Interviewer: What is the target, and where does the binder sit?

Designer: It is the crossover junction endodeoxyribonuclease of Sulfolobus islandicus rod-shaped virus 1. An 82-residue minibinder lays two helices over a largely hydrophobic patch and pairs two strands with the target's strands. All structures and binding effects here are computed, and none is measured.

Interviewer: The target sequence is: MNIRQSGKYYEYKTLEILEKNGFKALRIPVSGTGKQALPDLIATKNNTIYPIEVKSTSKDVVTVRNFQIEKLFKFCEIFNFCECHPLVTVYYKKYKIVIVYELSQDVRTKEKIKFKYGINS

The starting binder, our first baseline, is: MEEYTLEESLEILMELIGNPSEEDREEFLEMFKEARESPGPPFLKYQIEADGKKYKYAILSPDEELAEKARENSSKGSIELQ

The predicted pose of the binder on its target:
Amino acid sequence: MNIRQSGKYYEYKTLEILEKNGFKALRIPVSGTGKQALPDLIATKNNTIYPIEVKSTSKDVVTVRNFQIEKLFKFCEIFNFCECHPLVTVYYKKYKIVIVYELSQDVRTKEKIKFKYGINS
Amino acid sequence: MEEYTLEESLEILMELIGNPSEEDREEFLEMFKEARESPGPPFLKYQIEADGKKYKYAILSPDEELAEKARENSSKGSIELQ
């Protein structure tokens, strides 16, 4: 059974990488009674709040569905003391990198987004 | 169009979490205060296009040499929208 690496592990790994790159980052605690789906992480940098959906993959591609996107935009509705920009972060395991994608409003009408990264050499 | 103060936004977040510890509350309060007071340049400065729109991104790694190499050696990253 190969369960030693969970999604929580990659949330912590992503948080560590964000902090090394000048973000302050926190995991949002799960109460189990949530009235609204919450982001995996919240981070801040340069007068901006970033709600974050964390993905990890052993492949070169990941798919994010509309409900995962929409929860981030709804989260931003509670802030106007600074800017709020939803992010998807993808930890690509084979390359040991995190790609941080900023979502724009126009993706809210899409059923899914596919993020791809690879090295063709 | 409701406008929330920092303190009101914090209270809304605490309500959504449900049972935050006092330590959690303090950490988020400090995070929000620091964000409000922290000017600086845009973090995400690289762009790719998908469906006629521009999307900002960045490549990060715990090892900056790996991140820089990934930026230099990447094929095209892409975003597909459906």

What does p.Asp24Leu/p.Ser75Gly do in the binder's second and third helices?

Designer: Predicted binding is about the same. Leu24 rests against target Pro29, which aspartate only grazed, but binder Phe28 loses contact with that proline, so the effects may cancel. Position 75 makes no lasting contact either way.

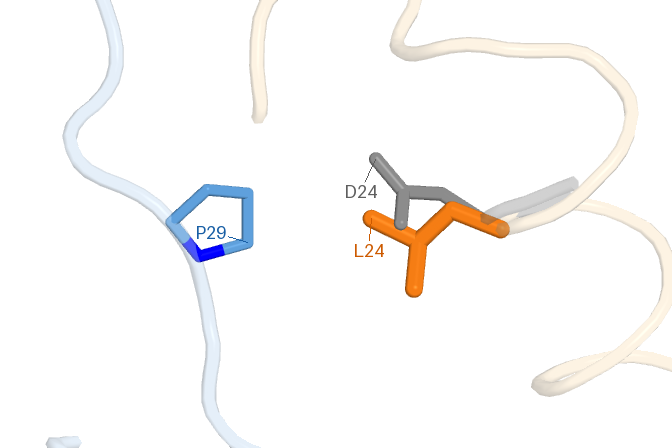
The p.Asp24Leu replacement beside target Pro29, with the old side chain gray, the new one orange and the target blue. Each close-up shows one of several predicted models, with close polar atoms joined by dashes; the text goes by what most predictions agree on, which may be fewer bonds.

Interviewer: And p.Phe28Ile/p.Pro62Ile, in the second helix and the loop after the second strand?

Designer: The design ranks level with the baseline. Phe28 reaches target Leu26, Ile28, Pro29 and Ile42, while the smaller isoleucine keeps only Leu26. Binder Ile62 adds packing against target Glu16 and Lys20 but drops a backbone hydrogen bond to Lys20. A gain could be masking a loss.

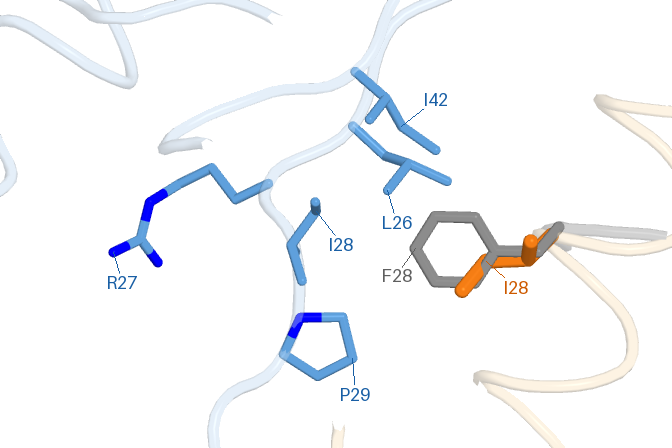
The p.Phe28Ile replacement with target Leu26, Ile28, Pro29 and Ile42.

Interviewer: What about p.Ser75Thr alone?

Designer: It is expected neither to help nor to hurt. Neither side chain steadily touches the target, so the extra methyl group probably has nothing to meet.

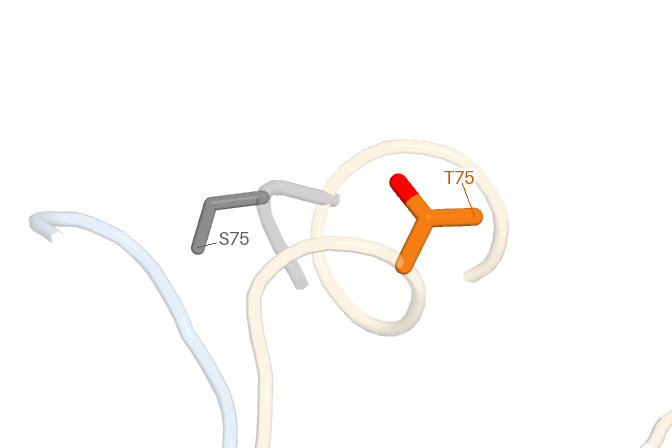
The p.Ser75Thr replacement, with the old binder overlaid on the new pose and no target residue near enough to draw.

Interviewer: How does p.Met31Trp/p.Ser75Leu fare?

Designer: The ranking hardly moves. In the second helix, Trp31 covers the same target residues as methionine: Lys24, Ala25, Leu26, Ile42 and Thr44. That surface seems to accept a larger hydrophobic group without rewarding it. Leu75 stays off the interface.

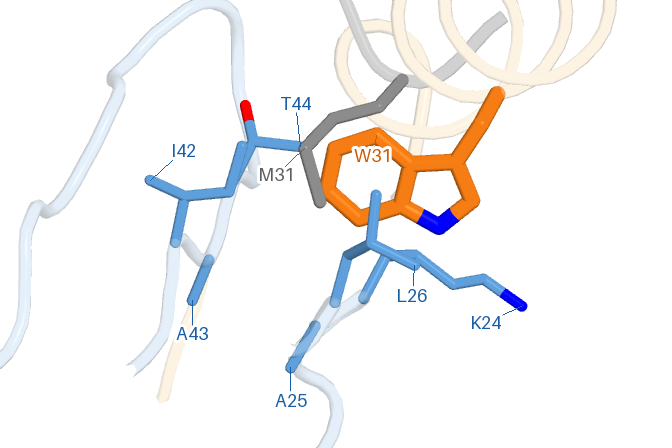
The p.Met31Trp replacement among target Lys24, Ala25, Leu26, Ile42 and Thr44.

Interviewer: And p.Met31Asp/p.Leu44Asn, which also alters the loop after that helix?

Designer: This pair is predicted to destabilize the complex. Asp31 keeps only target Lys24. Leu44 lay against target Val100 and Glu102, whereas asparagine just brushes Glu102. A short, charged side chain plausibly suits target Leu26 and Ile42 poorly, though neither replacement is isolated. The baseline stays.

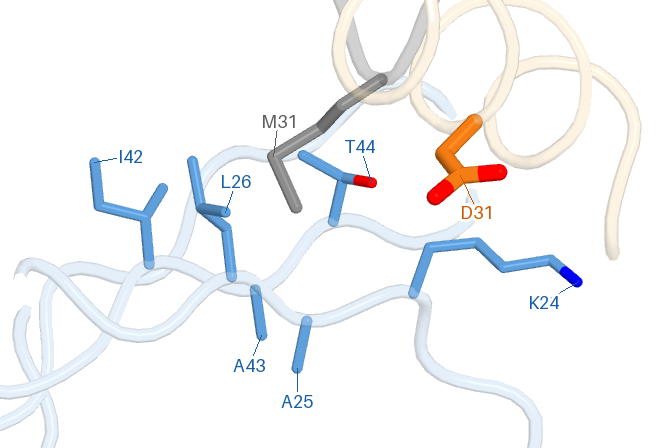
The p.Met31Asp replacement with target Lys24, Leu26, Ile42 and Thr44.

Interviewer: What happens with p.Pro62Glu/p.Gly77Ile?

Designer: The modelled interface improves, and this becomes the baseline. Glu62 keeps proline's contact with target Ile17, gives up the backbone bond to Lys20 and forms a salt bridge with Lys13, despite the like charge of target Glu16 nearby. In the third strand, Gly77 scarcely reached target Lys116, while isoleucine packs against target Ile99 and Tyr117. Charge pairing, hydrophobic burial or both could be responsible.

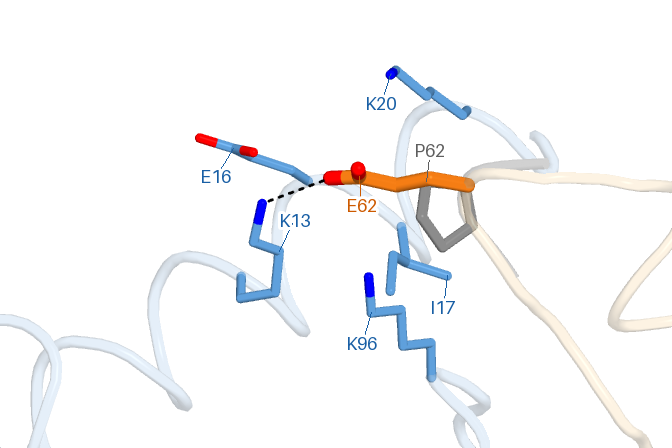
The p.Pro62Glu replacement near target Lys13, Glu16, Ile17 and Lys20.

Interviewer: How about p.Ile59Val, in the second strand?

Designer: Predicted binding is stronger, so Val59 is carried forward. Both side chains contact target Ile97, leaving no clear local explanation. Elsewhere, binder Tyr55 regains a hydrogen bond to target Asp106 and binder Ala70 meets target Tyr117, while other contacts lapse. Perhaps the smaller residue lets the strand settle differently.

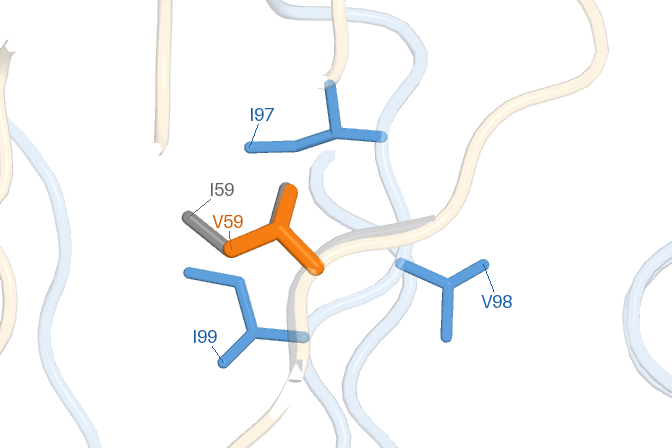
The p.Ile59Val replacement alongside target Ile97, Val98 and Ile99.

Interviewer: What does p.Glu34Asp do in the second helix?

Designer: It leaves the ranking essentially unchanged. In this baseline, Glu34 only skims target Lys24, and the shorter aspartate has no stable partner. There was apparently little to lose.

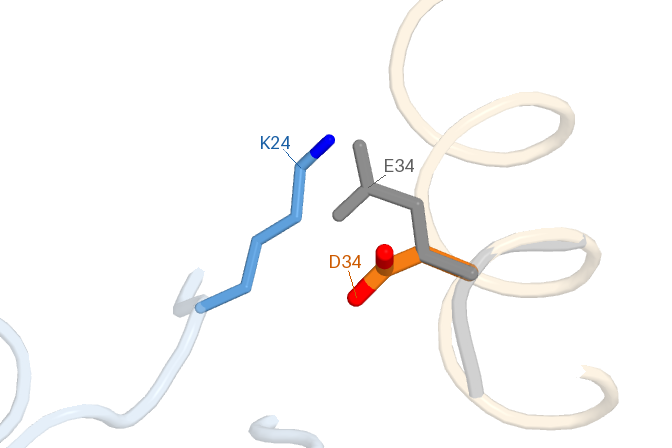
The p.Glu34Asp replacement with target Lys24.

Interviewer: And p.Glu37Asp/p.Lys56Pro?

Designer: The modelled interface is about as good as before. Either acid at the second helix's end only grazes target Asn47. In the second strand, Pro56 preserves lysine's packing and backbone hydrogen bond with target Glu102. Proline has no amide hydrogen, so that bond presumably uses its carbonyl.

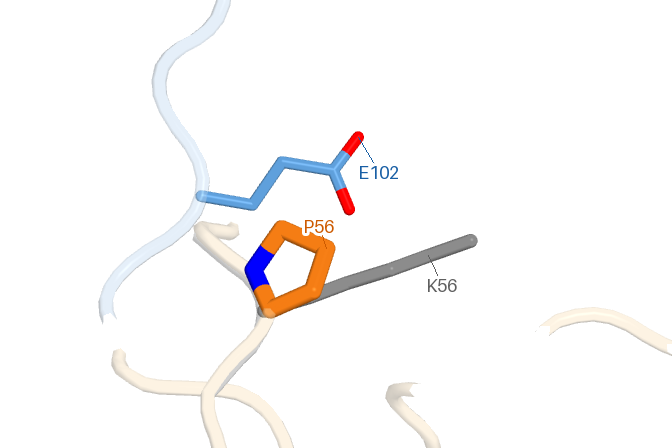
The p.Lys56Pro replacement beside target Glu102.

Interviewer: Further along that strand, what about p.Ala58Leu?

Designer: Predicted binding holds steady. Leucine keeps alanine's backbone bond to target Val100 and adds packing against Val100 and Phe23. However, binder Leu44 loses its contact with Val100, which suggests one hydrophobic group simply displaces another.

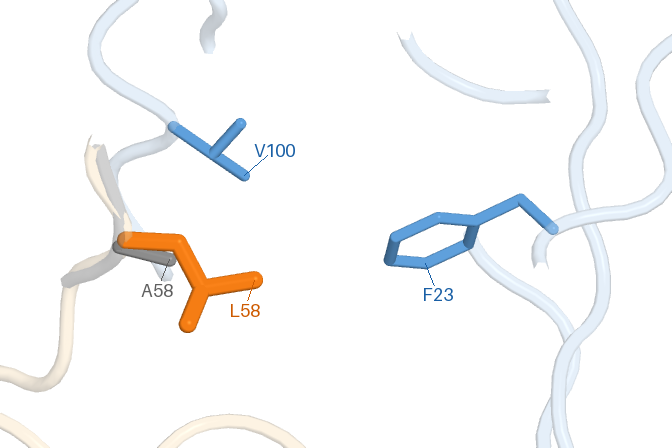
The p.Ala58Leu replacement with target Phe23 and Val100.

Interviewer: How does p.Arg36Gln, in the second helix, compare?

Designer: It ranks alongside the baseline. Both residues lean on target Phe81 and hydrogen-bond through their backbone to target Asn47, so the positive charge appears dispensable.

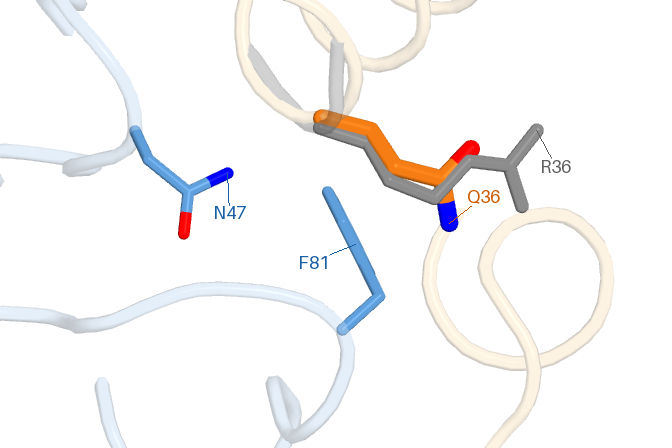
The p.Arg36Gln replacement near target Asn47 and Phe81.

Interviewer: And p.Arg36Asn/p.Leu44Lys?

Designer: No real change in stability is predicted. Asn36 retains target Phe81 but loses the bond to Asn47, and Lys44 gives up leucine's contacts with target Val100 and Glu102. Binder Phe43 now reaches target Tyr50 and Val100, which may compensate.

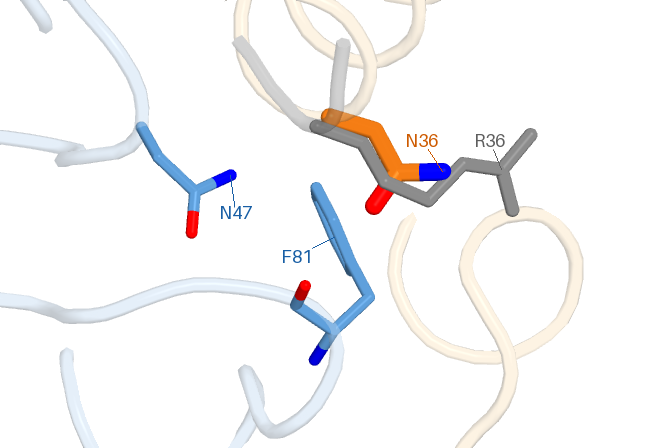
The p.Arg36Asn replacement with target Asn47 and Phe81.

Interviewer: What comes of p.Glu2Lys/p.Phe43Ala, both in loops?

Designer: The pair is predicted to stabilize the complex and joins the baseline. Glu2 had no steady partner, and lysine only brushes target Asn80. Ala43 keeps phenylalanine's contacts with target Phe23 and Lys45 and adds Tyr50, possibly because a small side chain lets the loop sit closer. Binder Glu34 also recovers a salt bridge with target Lys24. Neither replacement can take the credit alone.

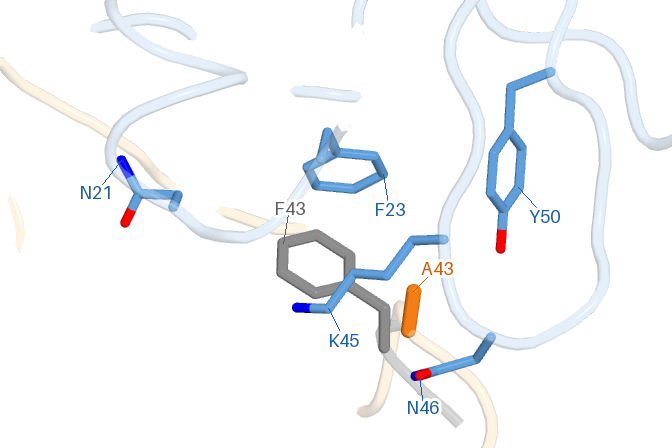
The p.Phe43Ala replacement among target Phe23, Lys45 and Tyr50.

Interviewer: What does p.Glu37Asp/p.Lys56Pro do on this baseline?

Designer: Again the ranking barely shifts, so it is not kept. Asp37 remains marginal at target Asn47, and Pro56 holds target Glu102 as lysine does. As before, binder Ile48 gains target Tyr101 while binder Tyr57 loses target Ile99.

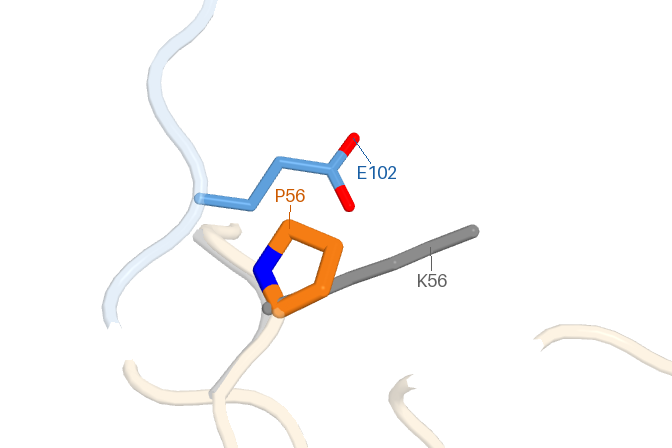
The p.Lys56Pro replacement next to target Glu102.

Interviewer: And p.Gln82Gly, at the binder's C terminus?

Designer: Its expected effect is neutral. Glycine keeps the backbone pairing with target Lys112 but loses glutamine's packing there and its backbone bond to target Glu111. Those contacts at the strand's tip seem to matter little.

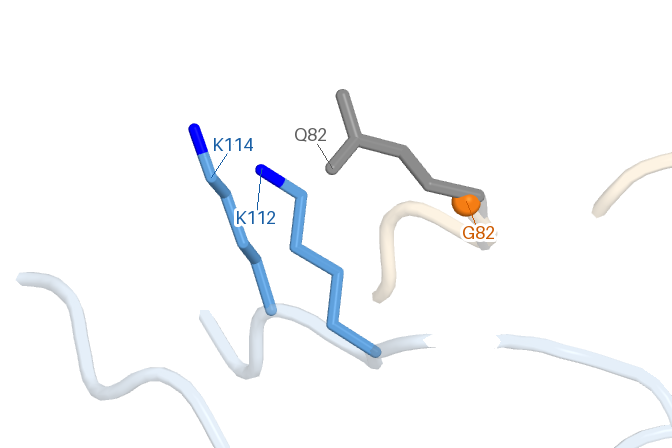
The p.Gln82Gly replacement with target Lys112 and Lys114.

Interviewer: What about p.Pro42Phe/p.Leu44His, in the loop after the second helix?

Designer: The modelled interface deteriorates. Phe42 lies against target Lys45 and Asn46, where proline hardly touched Asn46. His44 trades leucine's packing for a hydrogen bond to target Glu102. Binder Ala35, Arg36 and Ser38 all lose backbone bonds to target Asn47, although new bonds form nearby. Since the Lys44 design tolerates losing leucine's packing, a rearranged loop may be the cost, and either replacement could cause it.

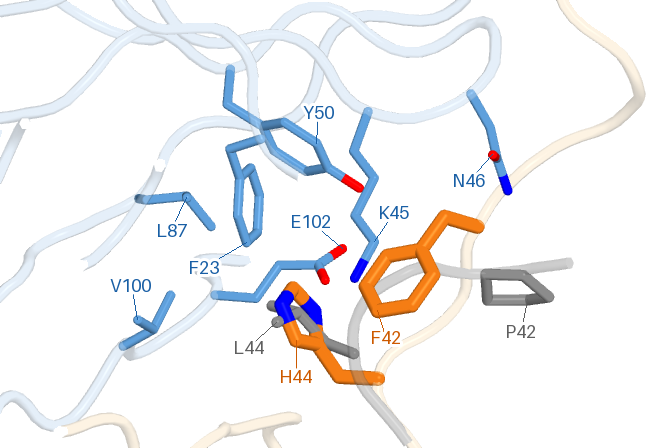
The p.Pro42Phe/p.Leu44His replacements with target Lys45, Asn46, Val100 and Glu102.

Interviewer: Which design is best overall?

Designer: The one carrying p.Glu2Lys/p.Phe43Ala/p.Ile59Val/p.Pro62Glu/p.Gly77Ile. It ranks far better than the start, and its interface is predicted with confidence. Its sequence is: MKEYTLEESLEILMELIGNPSEEDREEFLEMFKEARESPGPPALKYQIEADGKKYKYAVLSEDEELAEKARENSSKISIELQ

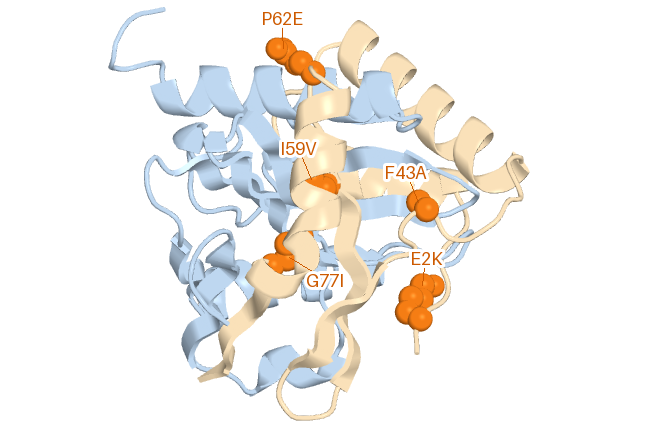
The whole final complex, with the target pale blue, the binder pale orange and side chains that differ from the start as orange spheres.

Interviewer: So what does this target want from a binder?

Designer: The predictions favor hydrophobic helix faces combined with strand pairing. Binder Leu13, Phe28, Met31 and Phe32 cover the patch around target Leu26, Ile42, Phe75 and Phe79. The backbone at binder positions 56, 58 and 60 pairs with target Glu102, Val100 and Val98, and positions 78, 80 and 82 pair with target Lys116, Lys114 and Lys112.

On that frame, they favor valine over isoleucine at 59, the only gain traced to a single replacement. They also favor an acid at 62 facing target Lys13 together with a hydrophobic side chain at 77 against target Ile99 and Tyr117, and a small residue at 43 together with lysine at 2.

Binder positions 34, 36, 37, 56, 75 and 82 tolerate the replacements tried, and extra bulk at 31 or 58 brings no evident gain. The combinations to avoid, as modelled, are aspartate at 31 with asparagine at 44, which strips hydrophobic cover, and phenylalanine at 42 with histidine at 44, which disturbs the backbone bonds around target Asn47.